# Mutating a minibinder against a Streptomyces AMP-binding protein

The starting design is a 63-residue minibinder with three helices. Its target is an AMP-binding protein from Streptomyces durhamensis, possibly just one domain of it. All structures and binding effects here are computed, and none is measured in a laboratory.

Target sequence: MFGGERVTFGELEERANRLARHLRGLGVDAGAVVGVCLDRGPGVLVAMLAAWKTGAAYVPVDPGLPGERRAYMLTDAGVTVLITESGVDAAEFGGRRVLLDADAEAIAGESAE

Starting design: MRRRRFRIALPILRYEASQFGDEEFSDDELERLVEDVMRRDDDGKPLSESAIEKQVRLFEKYR

In silico complex, binder last:
């Protein structure tokens, strides 16, 4: 759980490894750009490390920005997969979305290595 | 080569880690996280020079 407590190094690595494998299953690899639209917290670190582990770059997008601004940034950066959460309205993004909360079980099924 | 990518990636990671409170990880831990990203693993490729340069441009434009 992110809220209010520290994430250990081991937990961060395990989560980043699982998410990276999930992203690779979706076709993310070197040359891709992964969008990260999350409230500030350990999830941002997990997402950026996961993108980097696939060889992709990441672009952080502030969930507090207007939706048209977020859509512009994602399109301009060439994002193909957006890591976000169900509370964030990303309907303007037409690519694949990974919801850290709703997809948690699928991600947890991946290897942590 | 690997040292240049490391010197660019580490400050980005340190910046992101600082954004949700006091730093939770030691410099050694952050360095290990970056080193893991830079090594070859499974079917993935390490973060390349071109990917790092793209990462920097995206950060300068949108951060």
């Amino acid at each position: 759980m992110f809220g209010g407590e520290r994430v250990t190094f081991g937990e961060l690595e395990e989560r980043a490894n699982r998410l990276a494998r999930h992203l690779r299953g979706l076709g993310v690899d070197a040359g891709a750009v992964v969008g990260v639209c999350l409230d500030r917290g350990p999830g941002v670190l997990v997402a950026m490390l996961a993108a980097w582990k696939t060889g992709a770059a990441y672009v952080p997008v502030d969930p507090g920005l207007p939706g048209e601004r977020r859509a512009y940034m994602l399109t301009d950066a060439g994002v193909t997969v957006l890591i976000t959460e169900s509370g964030v309205d990303a309907a303007e993004f037409g690519g694949r979305r990974v919801l850290l909360d709703a997809d948690a079980e699928a991600i947890a099924g991946e290897s942590a290595e | 080569m690997r040292r240049r990518r490391f010197r660019i990636a580490l400050p980005i990671l340190r910046y992101e880690a600082s954004q949700f409170g006091d730093e939770e990880f030691s410099d050694d831990e952050l360095e290990r996280l970056v080193e893991d990203v830079m090594r070859r693993d499974d079917d993935g490729k390490p973060l390349s020079e071109s990917a790092i340069e793209k990462q920097v441009r995206l950060f300068e434009k949108y951060r």

Binder helix 1 lies along target L45, M48 and W52, with binder E16 hydrogen-bonded to target Y58. The following loop and helix 2 cover target F9, L12 and L49. On helix 3, binder Q55 hydrogen-bonds to target W52 and the Y58 backbone, while binder K61 and Y62 reach target D76.

Each variant is made from, and compared with, the working design, which is the best one so far.

## V37Y+L47V

Scored the V37Y+L47V variant; predicted verdict strongly detrimental. Binder V37 in helix 2 and L47 in the next loop both rest against target W52, and L47 also meets G55. The variant cannot be placed reliably, so its contacts are unknown. Enlarging one side chain while shortening the other may spoil the fit around the tryptophan, but their effects cannot be separated.

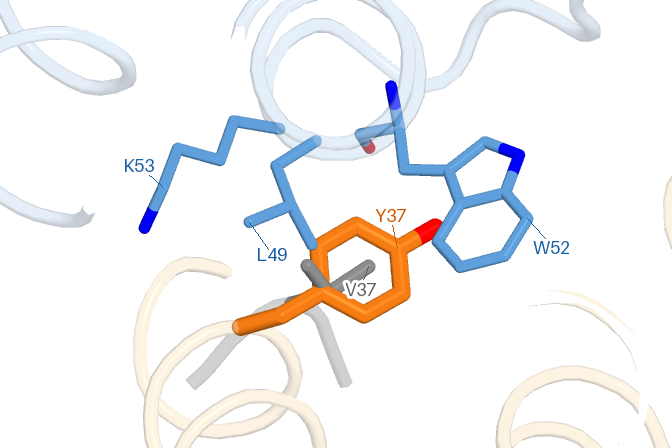
Binder V37Y near target L49, W52 and K53, with the old side chain gray, the new one orange and target residues blue. Here and below, any dashes link polar atoms that lie close in one sampled model; the text follows the consensus of the predictions, so the two can differ.

## Q19Y+D41S

The Q19Y+D41S variant's predicted engagement with the target remains about steady. In helix 1, binder Q19 only grazes target R40, whereas the tyrosine lies against it. Binder loop residue D41 is marginally in reach of target R24 and K53, and serine has no lasting partner. Small gains and losses elsewhere may cancel. The starting design stays.

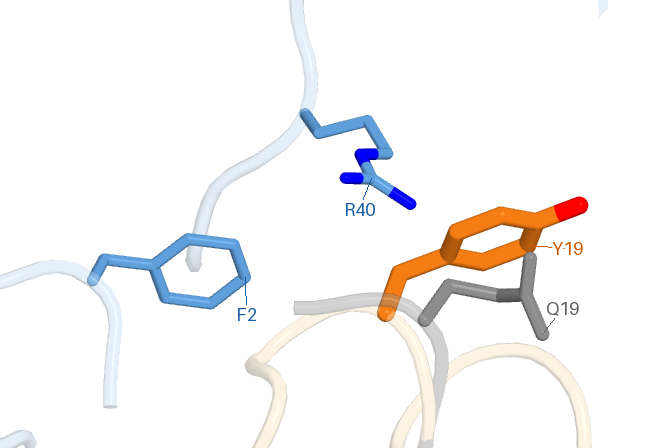
Binder Q19Y with target F2 and R40.

## L13P+E16Y

For L13P+E16Y, the model expects binding to fall sharply. Both binder residues sit in helix 1 against target M48, and E16 also hydrogen-bonds to target Y58. No dependable binding arrangement emerges for the variant. Proline lacks the backbone NH that a helix needs, and tyrosine replaces a carboxylate with a bulky ring, so either could be responsible. The pair is dropped.

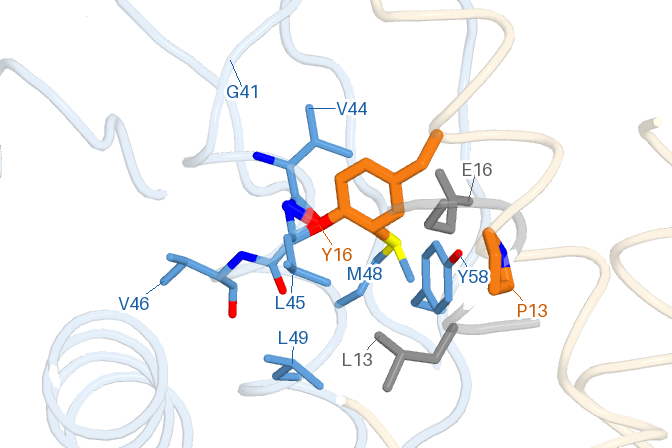
Binder L13P+E16Y among target residues including L45, M48, L49 and Y58.

## E23I+P46S

Scored the E23I+P46S variant; predicted verdict beneficial. Neither binder loop residue has a stable target contact beforehand. I23 now puts a hydrophobic side chain against target V7, and S46 comes just within reach of target W52, K53 and G55. Binder V37 also gains target K53, and binder D43 forms a salt bridge with target R24.

Extra nonpolar burial and a more adaptable loop are both plausible causes, and neither mutation is tested alone. This becomes the working design.

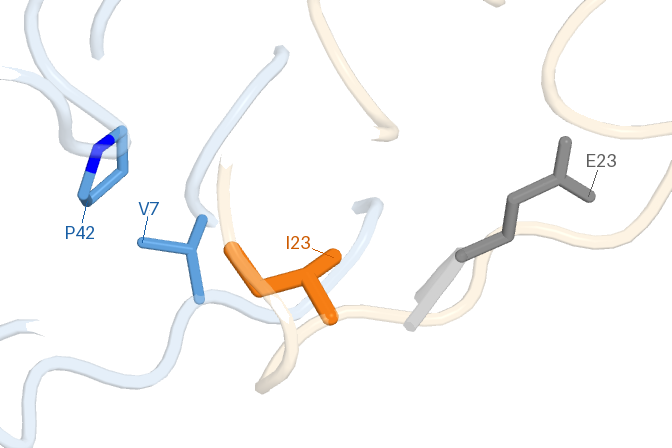
Binder E23I near target V7 and P42, with the old binder laid onto the new pose.

## E16I

The E16I variant's predicted engagement with the target fades. Isoleucine keeps this helix 1 position against target M48 and adds nonpolar contact with target Y58, but it cannot make the glutamate's hydrogen bond to that tyrosine. The polar interaction seems worth more than the added packing, and E16 stays.

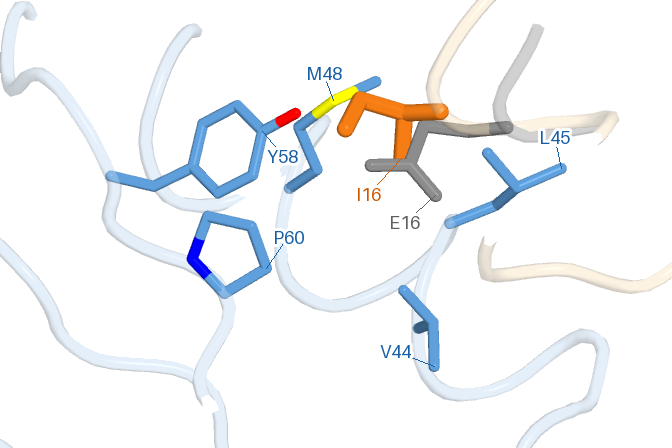
Binder E16I beside target M48, Y58 and P60.

## Q19R+V37A

For Q19R+V37A, the model expects binding to fall. At binder position 19, arginine brushes target R40 as lightly as glutamine does. In helix 2, A37 keeps target W52 but loses the valine's contact with K53. Thinner packing could explain the decline, as could a positive charge near target R40, and this pair does not distinguish them. Neither is kept.

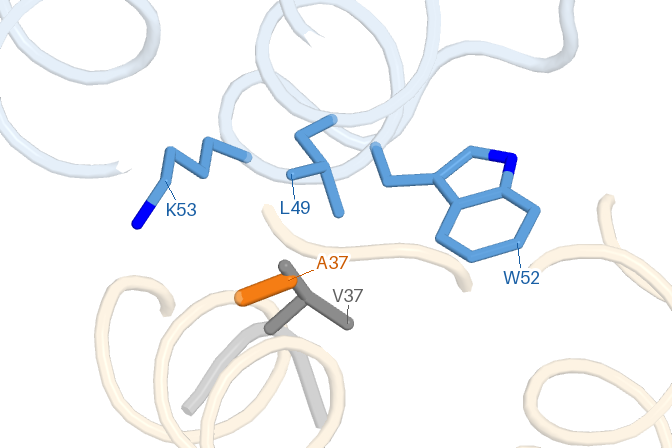
Binder V37A with target L49, W52 and K53.

## D22G

Scored the D22G variant; predicted verdict inconsequential. Binder D22, in the loop after helix 1, skims target G4, E5 and R6. Glycine instead allows a backbone-to-backbone hydrogen bond with target V7. The cost of a more flexible loop may offset that bond. The working design keeps D22.

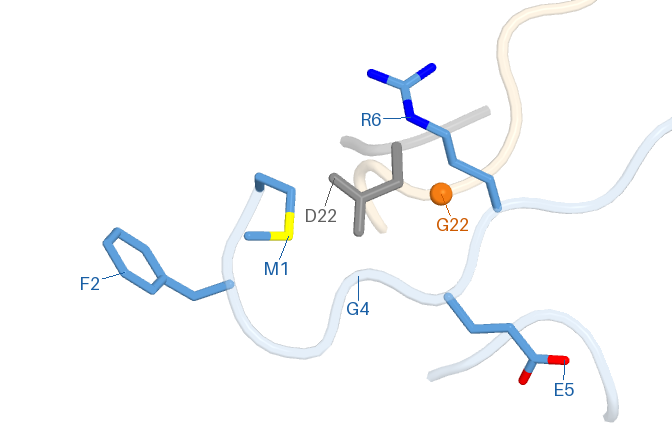
Binder D22G near target G4, E5 and R6.

## E29Y

The E29Y variant's engagement with the target likely fades. Binder E29 in helix 2 rests on target F9, and tyrosine reaches both F9 and L12. However, binder F25 loses those same residues while gaining target L45, and the salt bridge from binder D43 to target R24 disappears. The new ring appears to displace a neighbor from surface already covered. It is not kept.

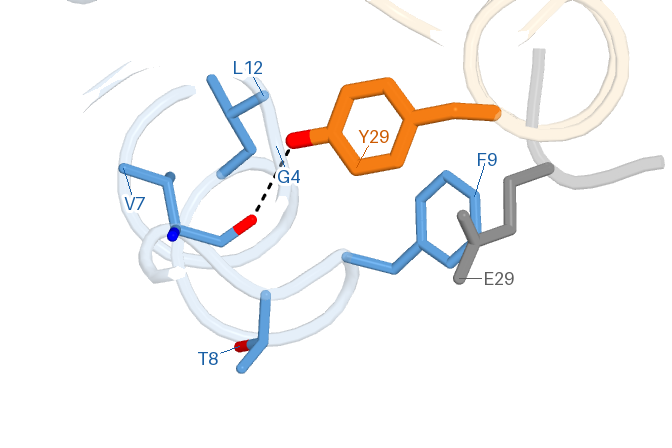
Binder E29Y beside target F9 and L12.

## E16D

For E16D, the model expects binding to rise. Aspartate keeps the contact with target M48 and the hydrogen bond to Y58, and now sits against Y58 as well. Helix 1 contacts rearrange: binder L13 trades target M48 for L49 and W52, and binder F20 trades target G41 for P60.

Isoleucine also touches Y58 and fares worse, so the advantage probably lies in keeping the carboxylate on a shorter side chain, which may seat the helix better. E16D joins the working design.

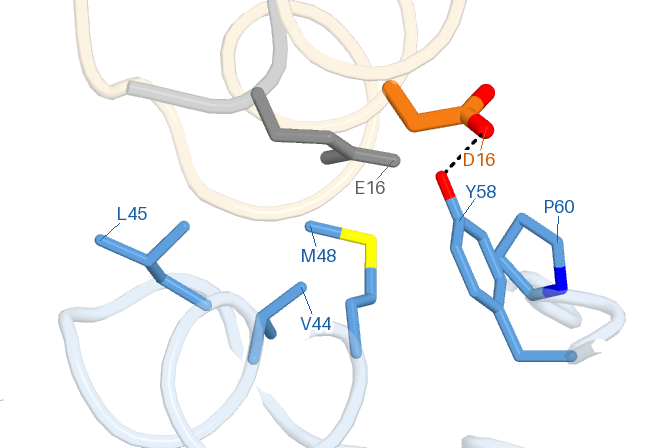
Binder E16D with target M48, Y58 and P60.

## L33F

Scored the L33F variant; predicted verdict detrimental. At this stage binder L33 in helix 2 touches target F9, while phenylalanine extends to L12, E13, L45 and L49 too. The broader contact does not explain the decline. Possibly the rigid ring fits this patch with some strain. L33 stays.

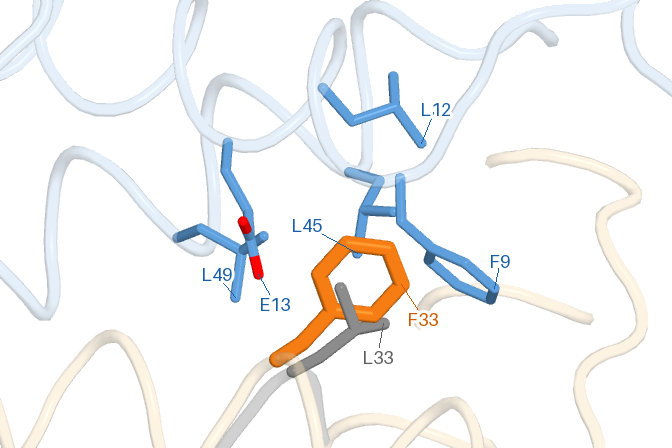
Binder L33F among target F9, L12, E13, L45 and L49.

## Q19V

The Q19V variant's predicted engagement with the target is little changed. Binder position 19 now hydrogen-bonds to target R40 through its backbone, and valine preserves that bond, which may be why the side chain matters little. A new salt bridge between binder R32 and target E13 brings no clear benefit. The working design keeps Q19.

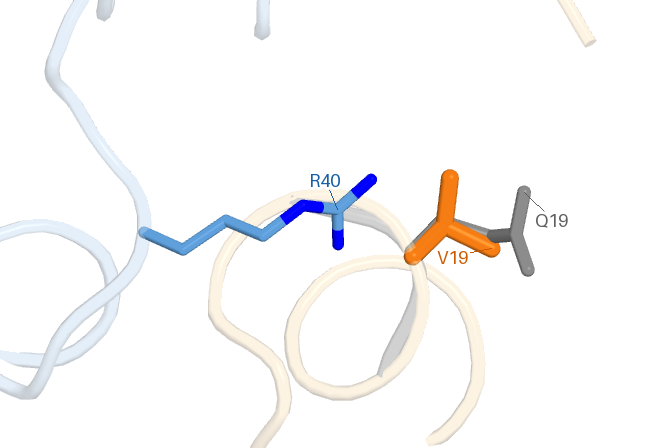
Binder Q19V beside target R40.

## V37A

For V37A alone, the model expects binding to fall. Alanine in helix 2 again keeps target W52 and loses K53. Binder S46 also loses the hydrogen bonds it has by now formed with the backbone of those target residues. Valine's bulk seems to fill this spot and support the adjacent loop, which suggests that V37A also contributes to the decline with Q19R+V37A. V37 stays.

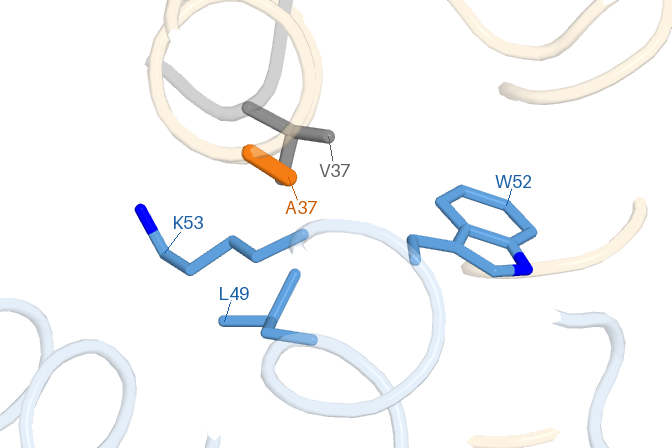
Binder V37A near target L49, W52 and K53.

## F25L

Scored the F25L variant; predicted verdict beneficial. Binder F25, in the loop between helices 1 and 2, now lies against target F2 and L45, and leucine retains both. Around it, binder L13 gains target L45, binder L33 gains target L49, and binder R32 forms a salt bridge with target E13. A smaller, more flexible hydrophobic side chain may let its neighbors settle closer. F25L is carried forward.

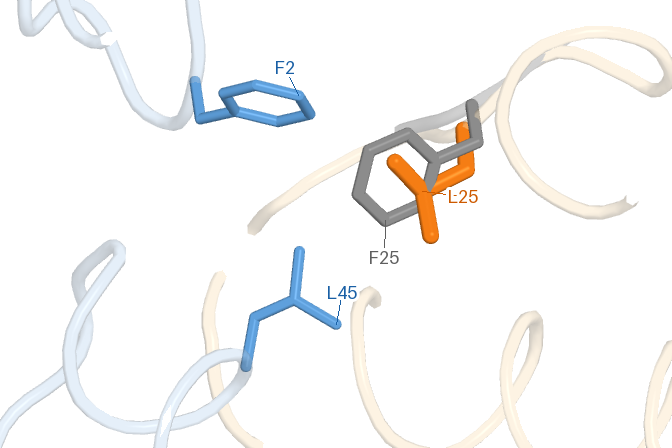
Binder F25L with target F2 and L45.

## G21E

The G21E variant's engagement with the target likely fades a great deal. Binder G21, at the end of helix 1, makes a backbone-to-backbone hydrogen bond with target G41. Glutamate loses that bond and presses against target G41, V44 and L45, while binder F20 and D22 lose target V61 and R40, respectively.

The close backbone approach probably leaves little room for a side chain, and these nonpolar neighbors offer a charge no partner. G21 stays.

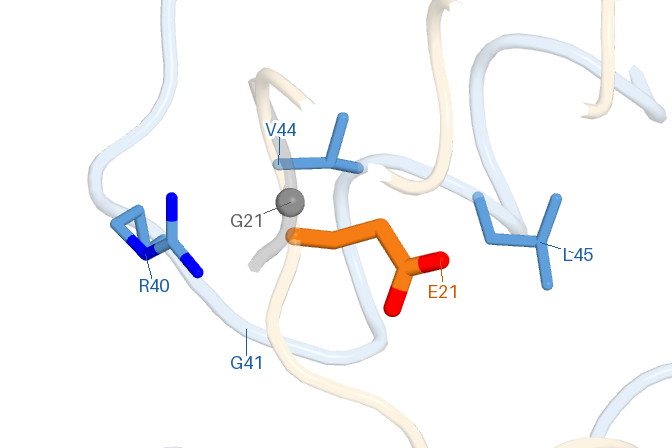
Binder G21E near target R40, G41, V44 and L45.

## L33F+A51T

For L33F+A51T, the model expects binding to fall. Binder L33 now covers target F9, L45 and L49, and phenylalanine adds F2 and L12, while binder V37 loses target L49. In helix 3, binder A51 lightly meets target G55 and A57, whereas threonine hydrogen-bonds to the G55 backbone.

The result agrees with the earlier decline for L33F alone, leaving the effect of A51T unresolved. Neither is kept.

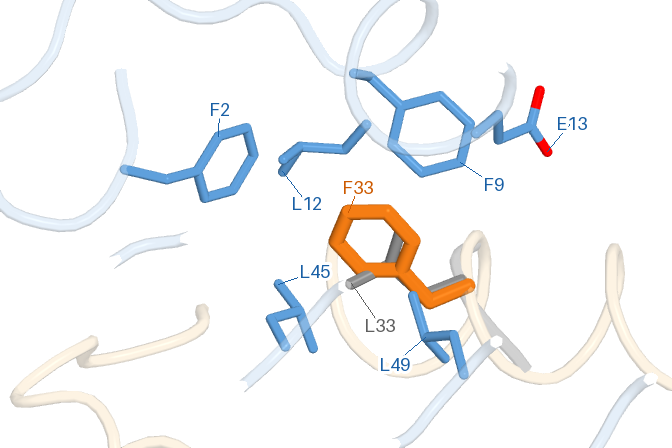
Binder L33F among target residues including F2, F9, L12, L45 and L49.

## F20Y

Scored the F20Y variant; predicted verdict inconsequential. Either ring at this helix 1 position lies against target P60, V61 and D62. The added hydroxyl finds no hydrogen-bond partner on the target, so the shared aromatic ring probably does the work. F20 stays.

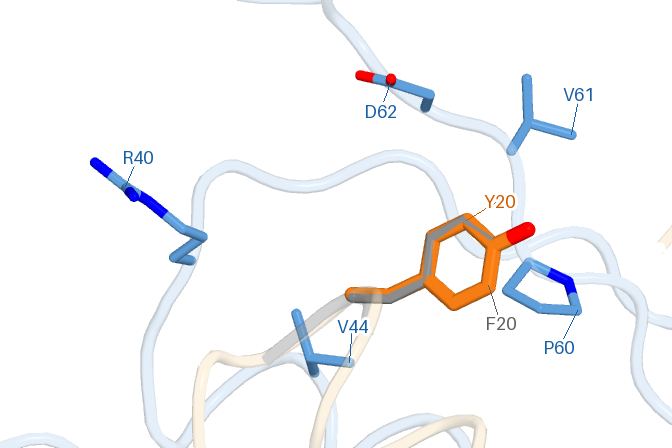
Binder F20Y beside target P60, V61 and D62.

## The final design

The best design carries E16D+E23I+F25L+P46S. It is predicted to bind far better than the starting design, and its interface is modelled with confidence.

Final design: MRRRRFRIALPILRYDASQFGDIELSDDELERLVEDVMRRDDDGKSLSESAIEKQVRLFEKYR

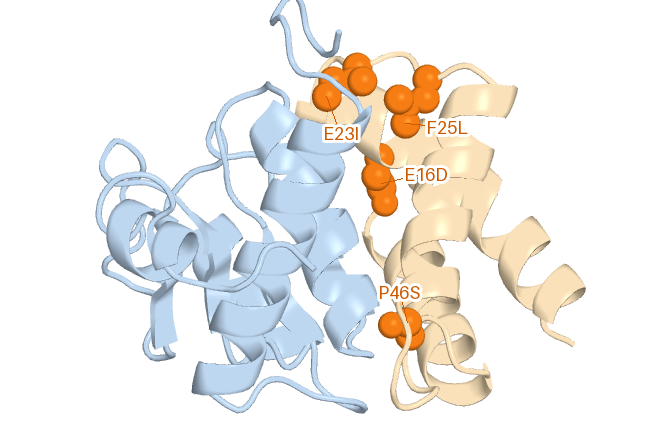
The whole final complex, with the target pale blue, the binder pale orange and side chains that differ from the start as orange spheres.

## What the predictions favor for this target

The predictions favor medium-sized aliphatic side chains over the target's hydrophobic patch of F2, F9, L45, M48, L49 and W52. Binder L13, I23, L25, L33, V37 and L47 cover it. Leucine is preferred to phenylalanine at binder positions 25 and 33, and valine to alanine at 37. An aromatic ring suits binder position 20, against target P60, V61 and D62.

Around that patch, the predictions favor well-placed hydrogen bonds. Binder position 16 does best with a short carboxylate directed at target Y58, and position 21 with glycine, whose backbone meets target G41. Binder S46 bonds to the backbone of target W52 and K53, though its benefit is not separated from that of I23. Binder Q55 bonds to target W52 and Y58, and binder K61 and Y62 hold target D76, but these helix 3 positions are untested.

Binder positions 19 and 22 appear tolerant of some change. The predictions argue against tyrosine at binder position 29, phenylalanine at 33, glutamate at 21, alanine at 37 and loss of the hydrogen bond at 16, as well as the pairs V37Y+L47V and L13P+E16Y. On this surface, a side chain that touches more of the target often fares worse than one that leaves its neighbors room to fit.